# Editing an antibody Fv against 3,4-dihydroxy-2-butanone 4-phosphate synthase

Target, 3,4-dihydroxy-2-butanone 4-phosphate synthase: MFKFNTVEEAIEDIKAGKIIVVIDNEDRENEGDLLMAAEKAKPEDINFMATYGRGLICTPLEERLTNKLDINAMVENNTDNHGTAFTVSVDHINTTTGISAFERAETIVKLLDESSKPEDFRRPGHVFPLVAKKGGVLERPGHTEAAVDLPRLAGLKPAGVICEIMNDDGTMARTGDLMKYVEKHGLKIITIEALIAYRKQNNL

Starting Fv, with VH and VL each numbered sequentially: VH: QVQLVQSGAEVKKPGSSVKVSCKASGYTFTRYLIHWVRQAPGQGLEWIGVILSFKGATAYNQKFKGRATITADKSTSTAYMELSSLRSEDTAVYYCARTELDDGVMPADLDVWGQGTLVTVSS VL: QIQLTQSPSSLSASVGDRVTITCSASSSIRYLYWYQQKPGKAPKAWIYKTSNLESGVPSRFSGSGSGTDYTLTISSLQPEDFATYYCQQLYRFPLTFGGGTKVEIK

Folding the sequences together gives this model.
Amino acid sequence: MFKFNTVEEAIEDIKAGKIIVVIDNEDRENEGDLLMAAEKAKPEDINFMATYGRGLICTPLEERLTNKLDINAMVENNTDNHGTAFTVSVDHINTTTGISAFERAETIVKLLDESSKPEDFRRPGHVFPLVAKKGGVLERPGHTEAAVDLPRLAGLKPAGVICEIMNDDGTMARTGDLMKYVEKHGLKIITIEALIAYRKQNNL
Amino acid sequence: QVQLVQSGAEVKKPGSSVKVSCKASGYTFTRYLIHWVRQAPGQGLEWIGVILSFKGATAYNQKFKGRATITADKSTSTAYMELSSLRSEDTAVYYCARTELDDGVMPADLDVWGQGTLVTVSS
Amino acid sequence: QIQLTQSPSSLSASVGDRVTITCSASSSIRYLYWYQQKPGKAPKAWIYKTSNLESGVPSRFSGSGSGTDYTLTISSLQPEDFATYYCQQLYRFPLTFGGGTKVEIK
């Protein structure tokens, strides 16, 4: 009855700056996240995630970038295989309060700007970086890694914006809920397992 | 009523492990961070680490490298902190505390604290 | 990591006195946070983002500062203000606290 989209279809949407839904495999969180390329994030995308996702809006980044900006996670021995390292939240110095969808989108885009320096970001702020594993979904099959892998595969900067999808009652949306959700909002949906297979098949 | 209720006091021998629980009620557990902070007798406050319950993401104080493990169980709204290879200097009251993640950010404010769990490490 | 140095470590003052506690950071930070702790109790959030009082905190308390230098001030000390006060930062991990200032009422 319900069909997942192909990874190729998802990559096309990511390249076009569209939001997709990504479901992790059932033996992890069994949850869906909204996901888009960070360099394509606009205020309306941040507002959509806040309004219709309702989870925390995070920005998965490569470790190289968080090191460059001196916003490193100080977690060297995370023994939890499901654990994702995160950093102190940030605001770009050009923002005022940093709270609005406009200012969060600016901060996200500035995190990717090669000219940005550590002093260009105030801490704590309103954008919440996560540090992806270097091997992506092949090393850790999580939304954080998918959000870096998918933009890279689309020829974009390897960084994303994610937000958990919650039901109106505060429970996490499951696969059946998510299928209705993507139909309602006109979004594509893939699994992390399909992304893993795609990467293996294409040696990417 | 918002509250964090911790497990009871523990007496442990050096080299063993302890796992302290922190049960949350009165709010949406997945919308907050849970920090762990300890206080040795007569001493100040020392941060151990933090967990984002919705993704299981963590950050730890390097001082506890490899010894501290922070987890969360969303189905029971409970966070846990496990400290291994205990030493006498790990004797302290262990607190959990939350930080709001609502709308646009973590202000780093530990706004609600658990009652504390005394862990005594003695030979 | 960012070290926070509180001064004084303890003080004794009379009801009605103006009390000032300082917190110095080893490098510049954006915000400072204050906590009140009474003996045998968990800390309570008191002042957030340098100068904002938590709900229920009396208006005789104030916070100020920027860069590396921050203060908590009690304009007219009351008996219920007997406690230890801690400052805290999260400009970068690890989250750190000051050593505390114990306020005693004469």
């Amino acid at each position: 009855m319900f069909k997942f989209n192909t990874v190729e279809e998802a990559i096309e949407d990511i390249k076009a700056g569209k939001i997709i839904v990504v479901i992790d495999n059932e033996d992890r969180e069994n949850e869906g996240d909204l996901l888009m390329a960070a360099e394509k994030a606009k205020p309306e995308d941040i507002n959509f995630m806040a309004t219709y996702g309702r989870g925390l809006i995070c920005t998965p980044l490569e470790e190289r970038l968080t090191n460059k900006l001196d916003i490193n996670a100080m977690v060297e021995n995370n023994t939890d295989n499901h654990g994702t390292a995160f950093t102190v939240s940030v605001d770009h110095i050009n923002t005022t309060t940093g709270i609005s969808a406009f200012e969060r989108a600016e901060t996200i885009v500035k995190l990717l700007d090669e000219s940005s320096k550590p002093e260009d970001f105030r801490r704590p702020g309103h954008v919440f970086p996560l540090v992806a594993k270097k091997g992506g979904v092949l090393e850790r099959p999580g939304h954080t890694e998918a959000a870096v892998d998918l933009p890279r595969l689309a020829g974009l900067k390897p960084a994303g914006v994610i937000c958990e999808i919650m039901n109106d009652d505060g429970t996490m949306a499951r696969t059946g809920d998510l299928m209705k959700y993507v139909e309602k909002h006109g979004l594509k949906i893939i699994t992390i397992e399909a992304l893993i297979a795609y990467r293996k098949q294409n040696n990417l | 009523q918002v509250q964090l209720v911790q497990s009871g006091a523990e007496v442990k021998k050096p080299g063993s492990s302890v796992k302290v629980s922190c049960k949350a009620s009165g709010y949406t557990f997945t919308r907050y961070l849970i920090h762990w902070v300890r206080q040795a007798p007569g001493q100040g406050l020392e941060w151990i680490g933090v967990i984002l319950s919705f993704k299981g993401a963590t950050a730890y104080n390097q001082k506890f490298k490899g010894r501290a493990t922070i987890t969360a169980d969303k189905s029971t709204s409970t966070a846990y902190m496990e400290l291994s290879s205990l030493r006498s200097e790990d004797t302290a009251v262990y607190y959990c505390a939350r930080t709001e993640l609502d709308d646009g950010v973590m202000p780093a404010d530990l706004d609600v604290w658990g009652q504390g769990t005394l862990v005594t490490v003695s030979s | 990591q960012i070290q926070l140095t509180q001064s004084p470590s303890s003080l004794s003052a009379s009801v009605g006195d103006r009390v000032t506690i300082t917190c110095s950071a080893s490098s510049s930070i954006r915000y400072l946070y204050w906590y009140q702790q009474k003996p045998g109790k968990a800390p309570k959030a008191w002042i957030y983002k340098t100068s904002n009082l938590e709900s229920g905190v009396p208006s005789r308390f104030s916070g100020s500062g920027s860069g590396t230098d921050y203060t908590l001030t009690i304009s007219s000390l009351q008996p219920e203000d007997f406690a230890t006060y801690y400052c805290q930062q999260l400009y970068r991990f690890p989250l750190t606290f000051g050593g505390g200032t114990k306020v005693e009422i004469k």

All structures and outcomes here were predicted by computer, and none was tested experimentally.

## The VH loops and VL position 91

The first design changed VH Phe54 to Arg and VH Ala57 to Lys, and it scored far below the starting Fv, which remained the incumbent. In CDR-H2, Phe54 had rested against target Leu56 and Glu164, and Ala57 against target Thr84 and Phe86. The variant had no reliable pose. Long, positive side chains may have suited this partly hydrophobic surface poorly, though neither edit was tested alone.

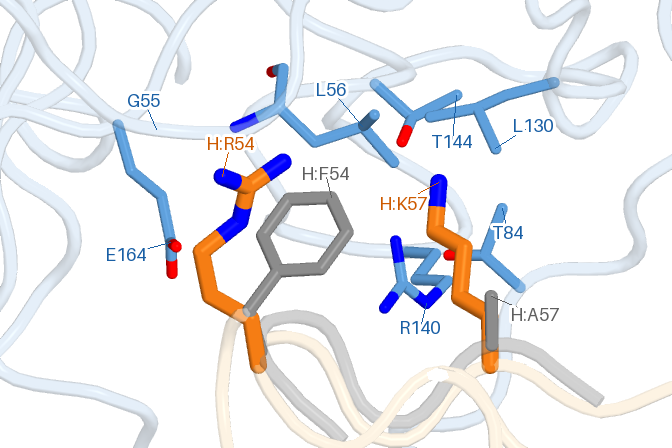
VH Phe54 to Arg and Ala57 to Lys are overlaid on the incumbent's pose, with old side chains gray, new ones orange and target residues, including Leu56, Thr84 and Glu164, blue. In every panel, a dashed line is a polar contact in that particular model; a bond that most other predictions lack is treated as absent in the text.

Pairing VH Val105 to Gly with VL Tyr91 to Asp was computed to be strongly unfavorable. The valine had only grazed target His126, while the tyrosine had lain against target Arg123. Both edits removed side-chain bulk, but the modelled complex was too uncertain to show which loss mattered.

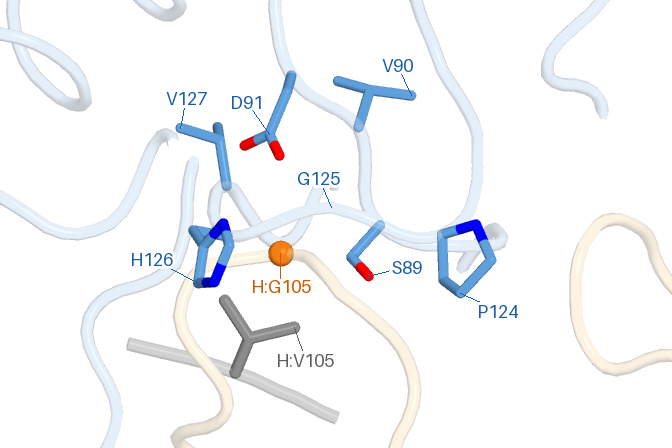
VH Val105 to Gly is overlaid on the incumbent's pose near target Pro124, Gly125 and His126.

A design with VH Leu33 to Val and VH Met106 to Trp greatly underperformed the incumbent in silico. Leu33 had made no consistent contact, and Met106 had brushed target Ser89, Pro124 and Gly125. No dependable pose emerged, and such light contacts did not explain so large a drop.

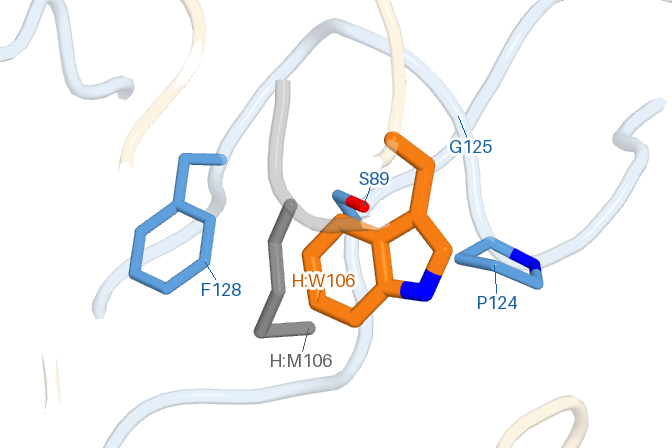
VH Met106 to Trp is placed on the incumbent's pose beside target Ser89, Pro124, Gly125 and Phe128.

VH Lys55 to Thr together with VH Gly56 to Glu was predicted to be highly deleterious. The lysine had formed a salt bridge with target Asp33 and leaned on target Glu164, while the glycine had skimmed target Gly83 and Thr84. The variant's placement was unresolved, but removing a positive charge and adding a negative one plausibly worked against this acidic patch.

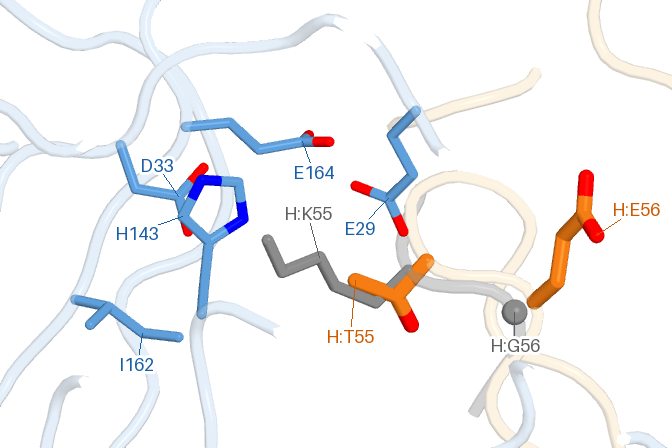
VH Lys55 to Thr and Gly56 to Glu appear on the incumbent's pose with target Asp33, Ile162 and Glu164.

With VH Leu101 to His and VH Val105 to Leu, both in CDR-H3, the next design scored far below the incumbent. Leu101 had met target Leu56, and Val105 had sat at the edge of target His126. A polar ring may have spoiled the contact between the leucines, although there was no trustworthy pose to confirm it.

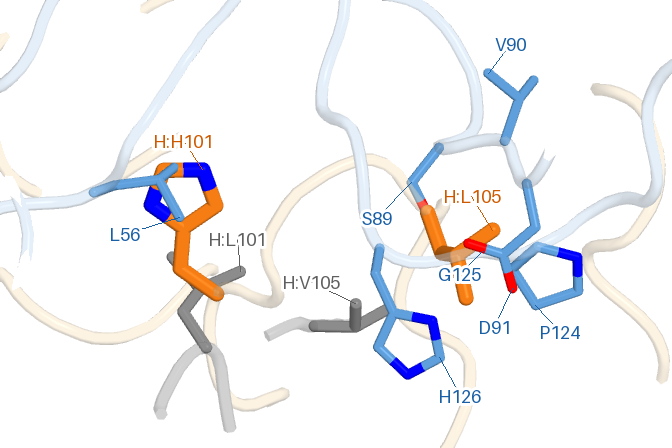
VH Leu101 to His and Val105 to Leu are overlaid on the incumbent's pose near target Leu56 and His126.

The combination of VH Gly56 to Asp and VH Asp102 to Glu outperformed the incumbent in silico and took its place. Where the glycine had made only glancing contact, Asp56 formed a backbone-to-backbone hydrogen bond with target Thr84. VH position 102 had no steady contact before or after, and elsewhere VH Gln62 came to rest on target Met74. Since the new bond used main-chain atoms, aspartate may have helped by restraining the loop, but a contribution from Glu102 could not be excluded.

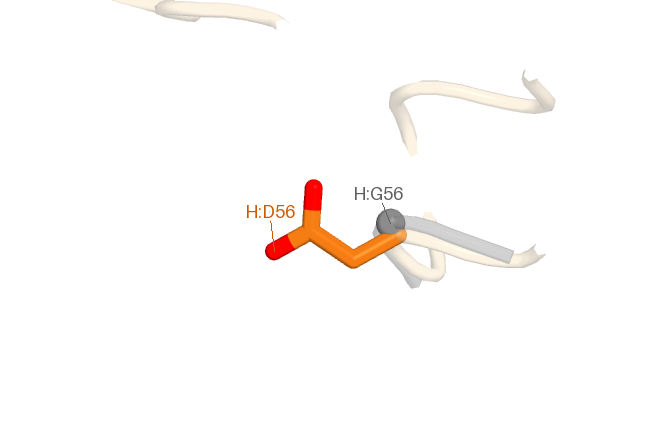
VH Gly56 to Asp is shown with no target residue near enough to draw.

## The loops around target Pro124 and Phe86

Changing VL Arg30 to Trp and VL Leu90 to His was computed to be very unfavorable against the new incumbent. Arg30, in CDR-L1, had made a salt bridge with target Asp91 and a hydrogen bond to the backbone of target Pro124. It had also lain against target Arg122 and Arg123, despite their like charge. Leu90, in CDR-L3, had contacted the same proline. The variant could not be placed reliably; one possible cause was that tryptophan cannot keep the salt bridge.

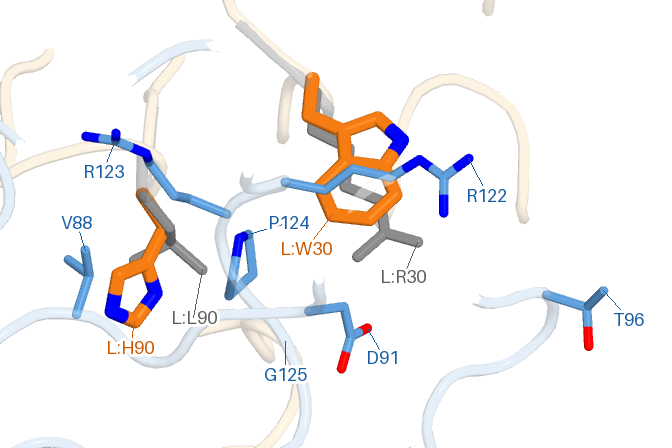
VL Arg30 to Trp and Leu90 to His are set on the incumbent's pose with target Asp91, Arg122, Arg123 and Pro124.

VH Gly104 to Glu with VH Pro107 to Leu underperformed in silico by a wide margin. The glycine had just reached target Leu56, and the proline had sat against target Phe128. Proline restricts the backbone, so replacing it might have reshaped CDR-H3, but the new contacts could not be established.

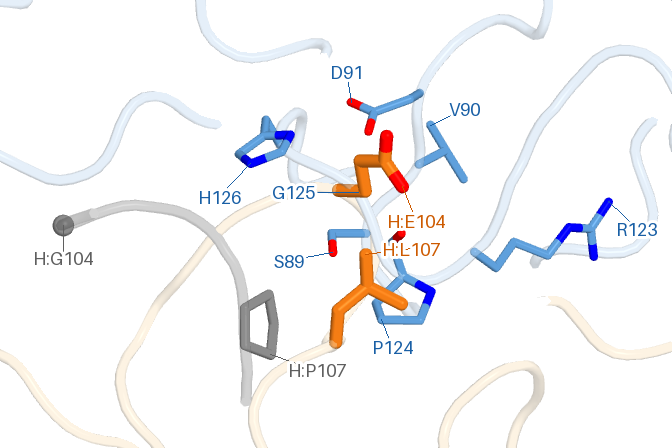
VH Gly104 to Glu and Pro107 to Leu appear on the incumbent's pose near target Ser89, Pro124 and His126.

The design carrying VH Lys55 to Asn and VH Gly104 to Tyr scored far below the incumbent. Lys55 had paired with target Asp33 and lain along target Ile162, whereas Gly104 had hardly engaged target Leu56. As in the threonine design, losing the lysine coincided with losing a credible pose. This suggested that the salt bridge mattered, though each design also carried another edit.

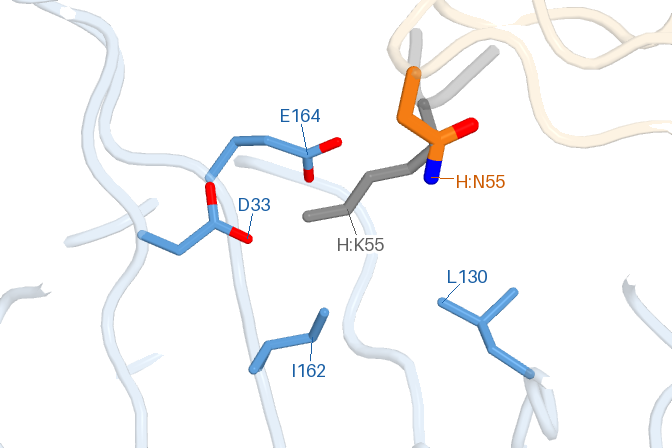
VH Lys55 to Asn is overlaid on the incumbent's pose beside target Asp33, Ile162 and Glu164.

Editing VH Thr58 to Tyr and VL Tyr31 to Asn was predicted to be strongly deleterious. Thr58 had made main-chain hydrogen bonds with target Thr84 and Phe86, and Tyr31 had rested on target Pro124. The resulting pose was uncertain. A bulkier residue could have disturbed the backbone pairing, or the smaller asparagine could have left the proline uncovered.

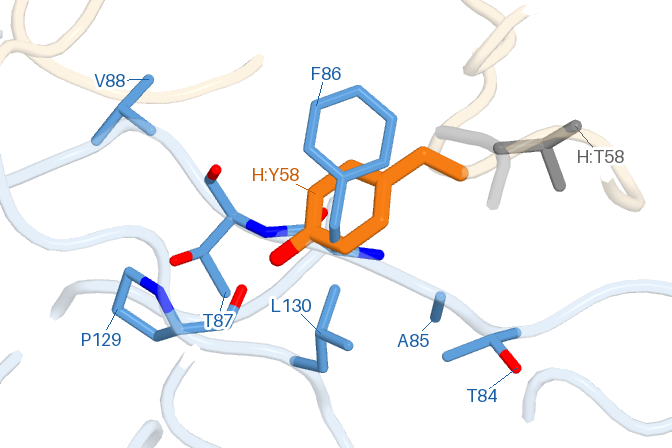
VH Thr58 to Tyr is placed on the incumbent's pose near target Thr84, Ala85 and Phe86.

## CDR-L3 and the neighboring VH loops

VH Pro107 to Leu, now combined with VL Phe93 to Asp, was computed to be highly unfavorable. The proline had contacted target Phe128, and the phenylalanine had nestled among target Met74, Phe86, Thr87 and Val88. No reliable arrangement was found for the variant. Burying a carboxylate in that largely nonpolar patch would probably be costly, and the proline edit may have added to the cost.

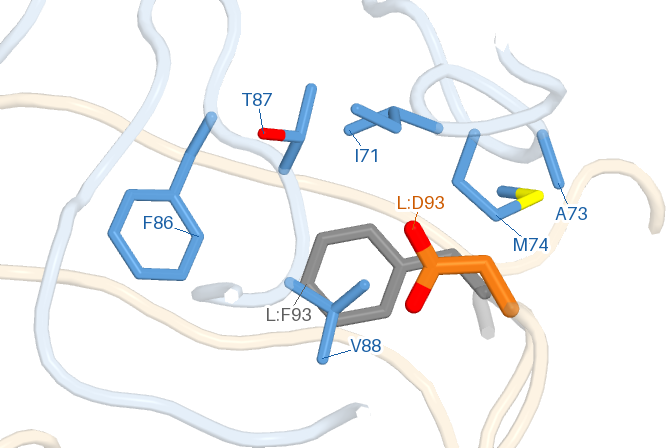
VL Phe93 to Asp is shown with target Met74, Phe86, Thr87 and Val88.

A design with VH Val105 to Gln and VL Pro94 to Tyr scored far below the incumbent. By this stage the valine had settled against target Ile99 and His126, and the proline against target Met74. Added polarity at the first site or a reshaped CDR-L3 might have been responsible, but the complex was too poorly defined to tell.

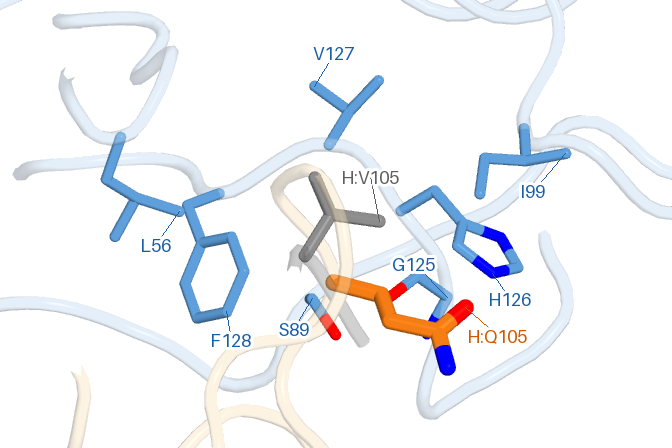
VH Val105 to Gln is set on the incumbent's pose near target Ile99 and His126.

VL Leu90 to His plus VL Arg92 to Lys was predicted to be beneficial, and both edits were carried forward. His90 kept the contact with target Pro124. Lys92 preserved the salt bridge with target Asp70 and also lay closely against that residue. Elsewhere, VL Phe93 gained contact with target Ala73, while VH Asp56 lost its bond to target Thr84 and VH Val105 eased away from target Ile99 and His126. These mixed changes did not fully explain the gain. The tolerance of His90 here pointed to VL Arg30 to Trp as the likelier problem in that earlier pairing.

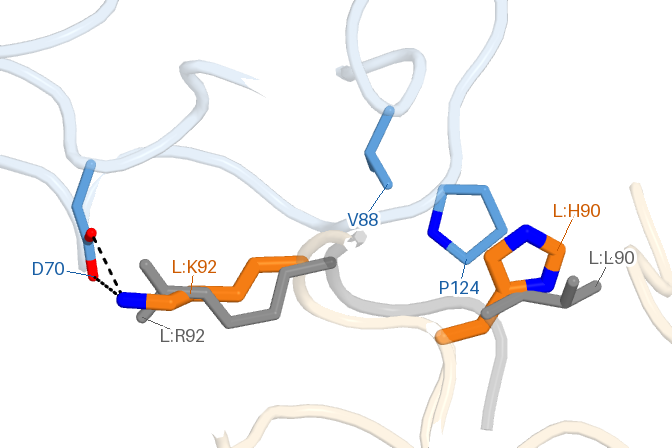
VL Leu90 to His and Arg92 to Lys are shown with target Asp70, Val88 and Pro124.

With VH Met106 to Phe and VL Tyr91 to Asp, the next design underperformed the new incumbent in silico and was set aside. The methionine had touched target Pro124, Gly125 and His126; phenylalanine kept Gly125 but traded the others for Ser89 and Phe128. VL Asp91 still met target Arg123, yet no salt bridge appeared. An opposite charge may therefore have been a poor substitute for the aromatic ring, though the shift in CDR-H3 was an equally possible cause.

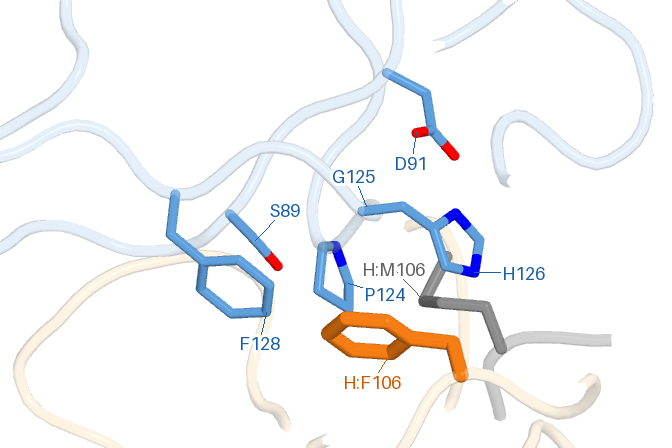
VH Met106 to Phe is shown among target Ser89, Pro124, Gly125, His126 and Phe128.

VH Leu52 to Met together with VH Gly104 to Glu scored above the incumbent and replaced it. Met52 retained the leucine's contacts with target Leu56 and Phe86 and extended to target Phe128. VH position 104 stayed peripheral, grazing target Thr97 and Ile99 before and Ile99 and His126 afterward, while VH Glu102 gained contact with target Leu56. The longer, flexible methionine plausibly fitted the hydrophobic cluster better, although its effect was not isolated. The acceptance of Glu104 also cast suspicion on its earlier partner, VH Pro107 to Leu.

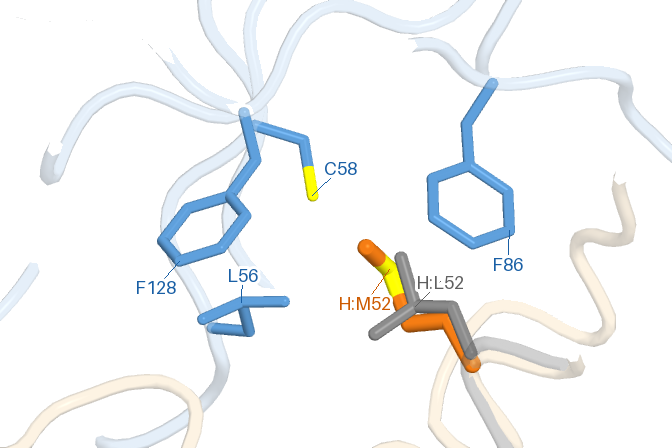
VH Leu52 to Met is shown with target Leu56, Cys58, Phe86 and Phe128.

## The whole interface

That design was the best overall and scored far above the start, with a confidently predicted interface. It carried VH Met52, Asp56, Glu102 and Glu104, along with VL His90 and Lys92.

Final Fv: VH: QVQLVQSGAEVKKPGSSVKVSCKASGYTFTRYLIHWVRQAPGQGLEWIGVIMSFKDATAYNQKFKGRATITADKSTSTAYMELSSLRSEDTAVYYCARTELEDEVMPADLDVWGQGTLVTVSS VL: QIQLTQSPSSLSASVGDRVTITCSASSSIRYLYWYQQKPGKAPKAWIYKTSNLESGVPSRFSGSGSGTDYTLTISSLQPEDFATYYCQQHYKFPLTFGGGTKVEIK

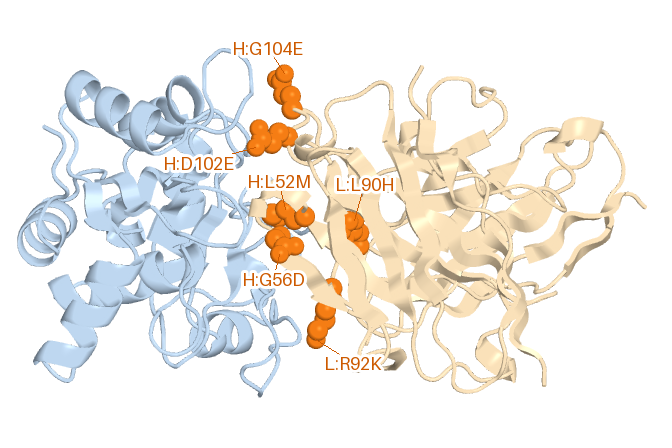
The whole final complex is shown with the target pale blue, the binder pale orange and side chains that differ from the start as orange spheres.

The predictions favored a hydrophobic center over target Leu56, Phe86 and Phe128, supplied by aliphatic VH Met52 and Leu101, aromatic VH Phe54 and VL Phe93, and small VH Ala57 and Ala59. Beside it, VH Thr58 paired with the backbone of target Thr84 and Phe86, and VH Asp56 again bonded to that threonine in the final model. Around this center they favored positive side chains facing acidic ones: VH Lys55 at target Asp33, VH Lys74 at target Glu31 and VL Lys92 at target Asp70.

Because edits came in pairs, the cautions remained inferences. The predictions argued against putting charge at VH 54, VH 57 or VL 93, and against giving up VH Lys55, VH Pro107, VL Arg30 or VL Tyr91. They favored modest edits that kept the existing salt bridges and nonpolar contacts, with new acidic side chains confined to lightly engaged positions.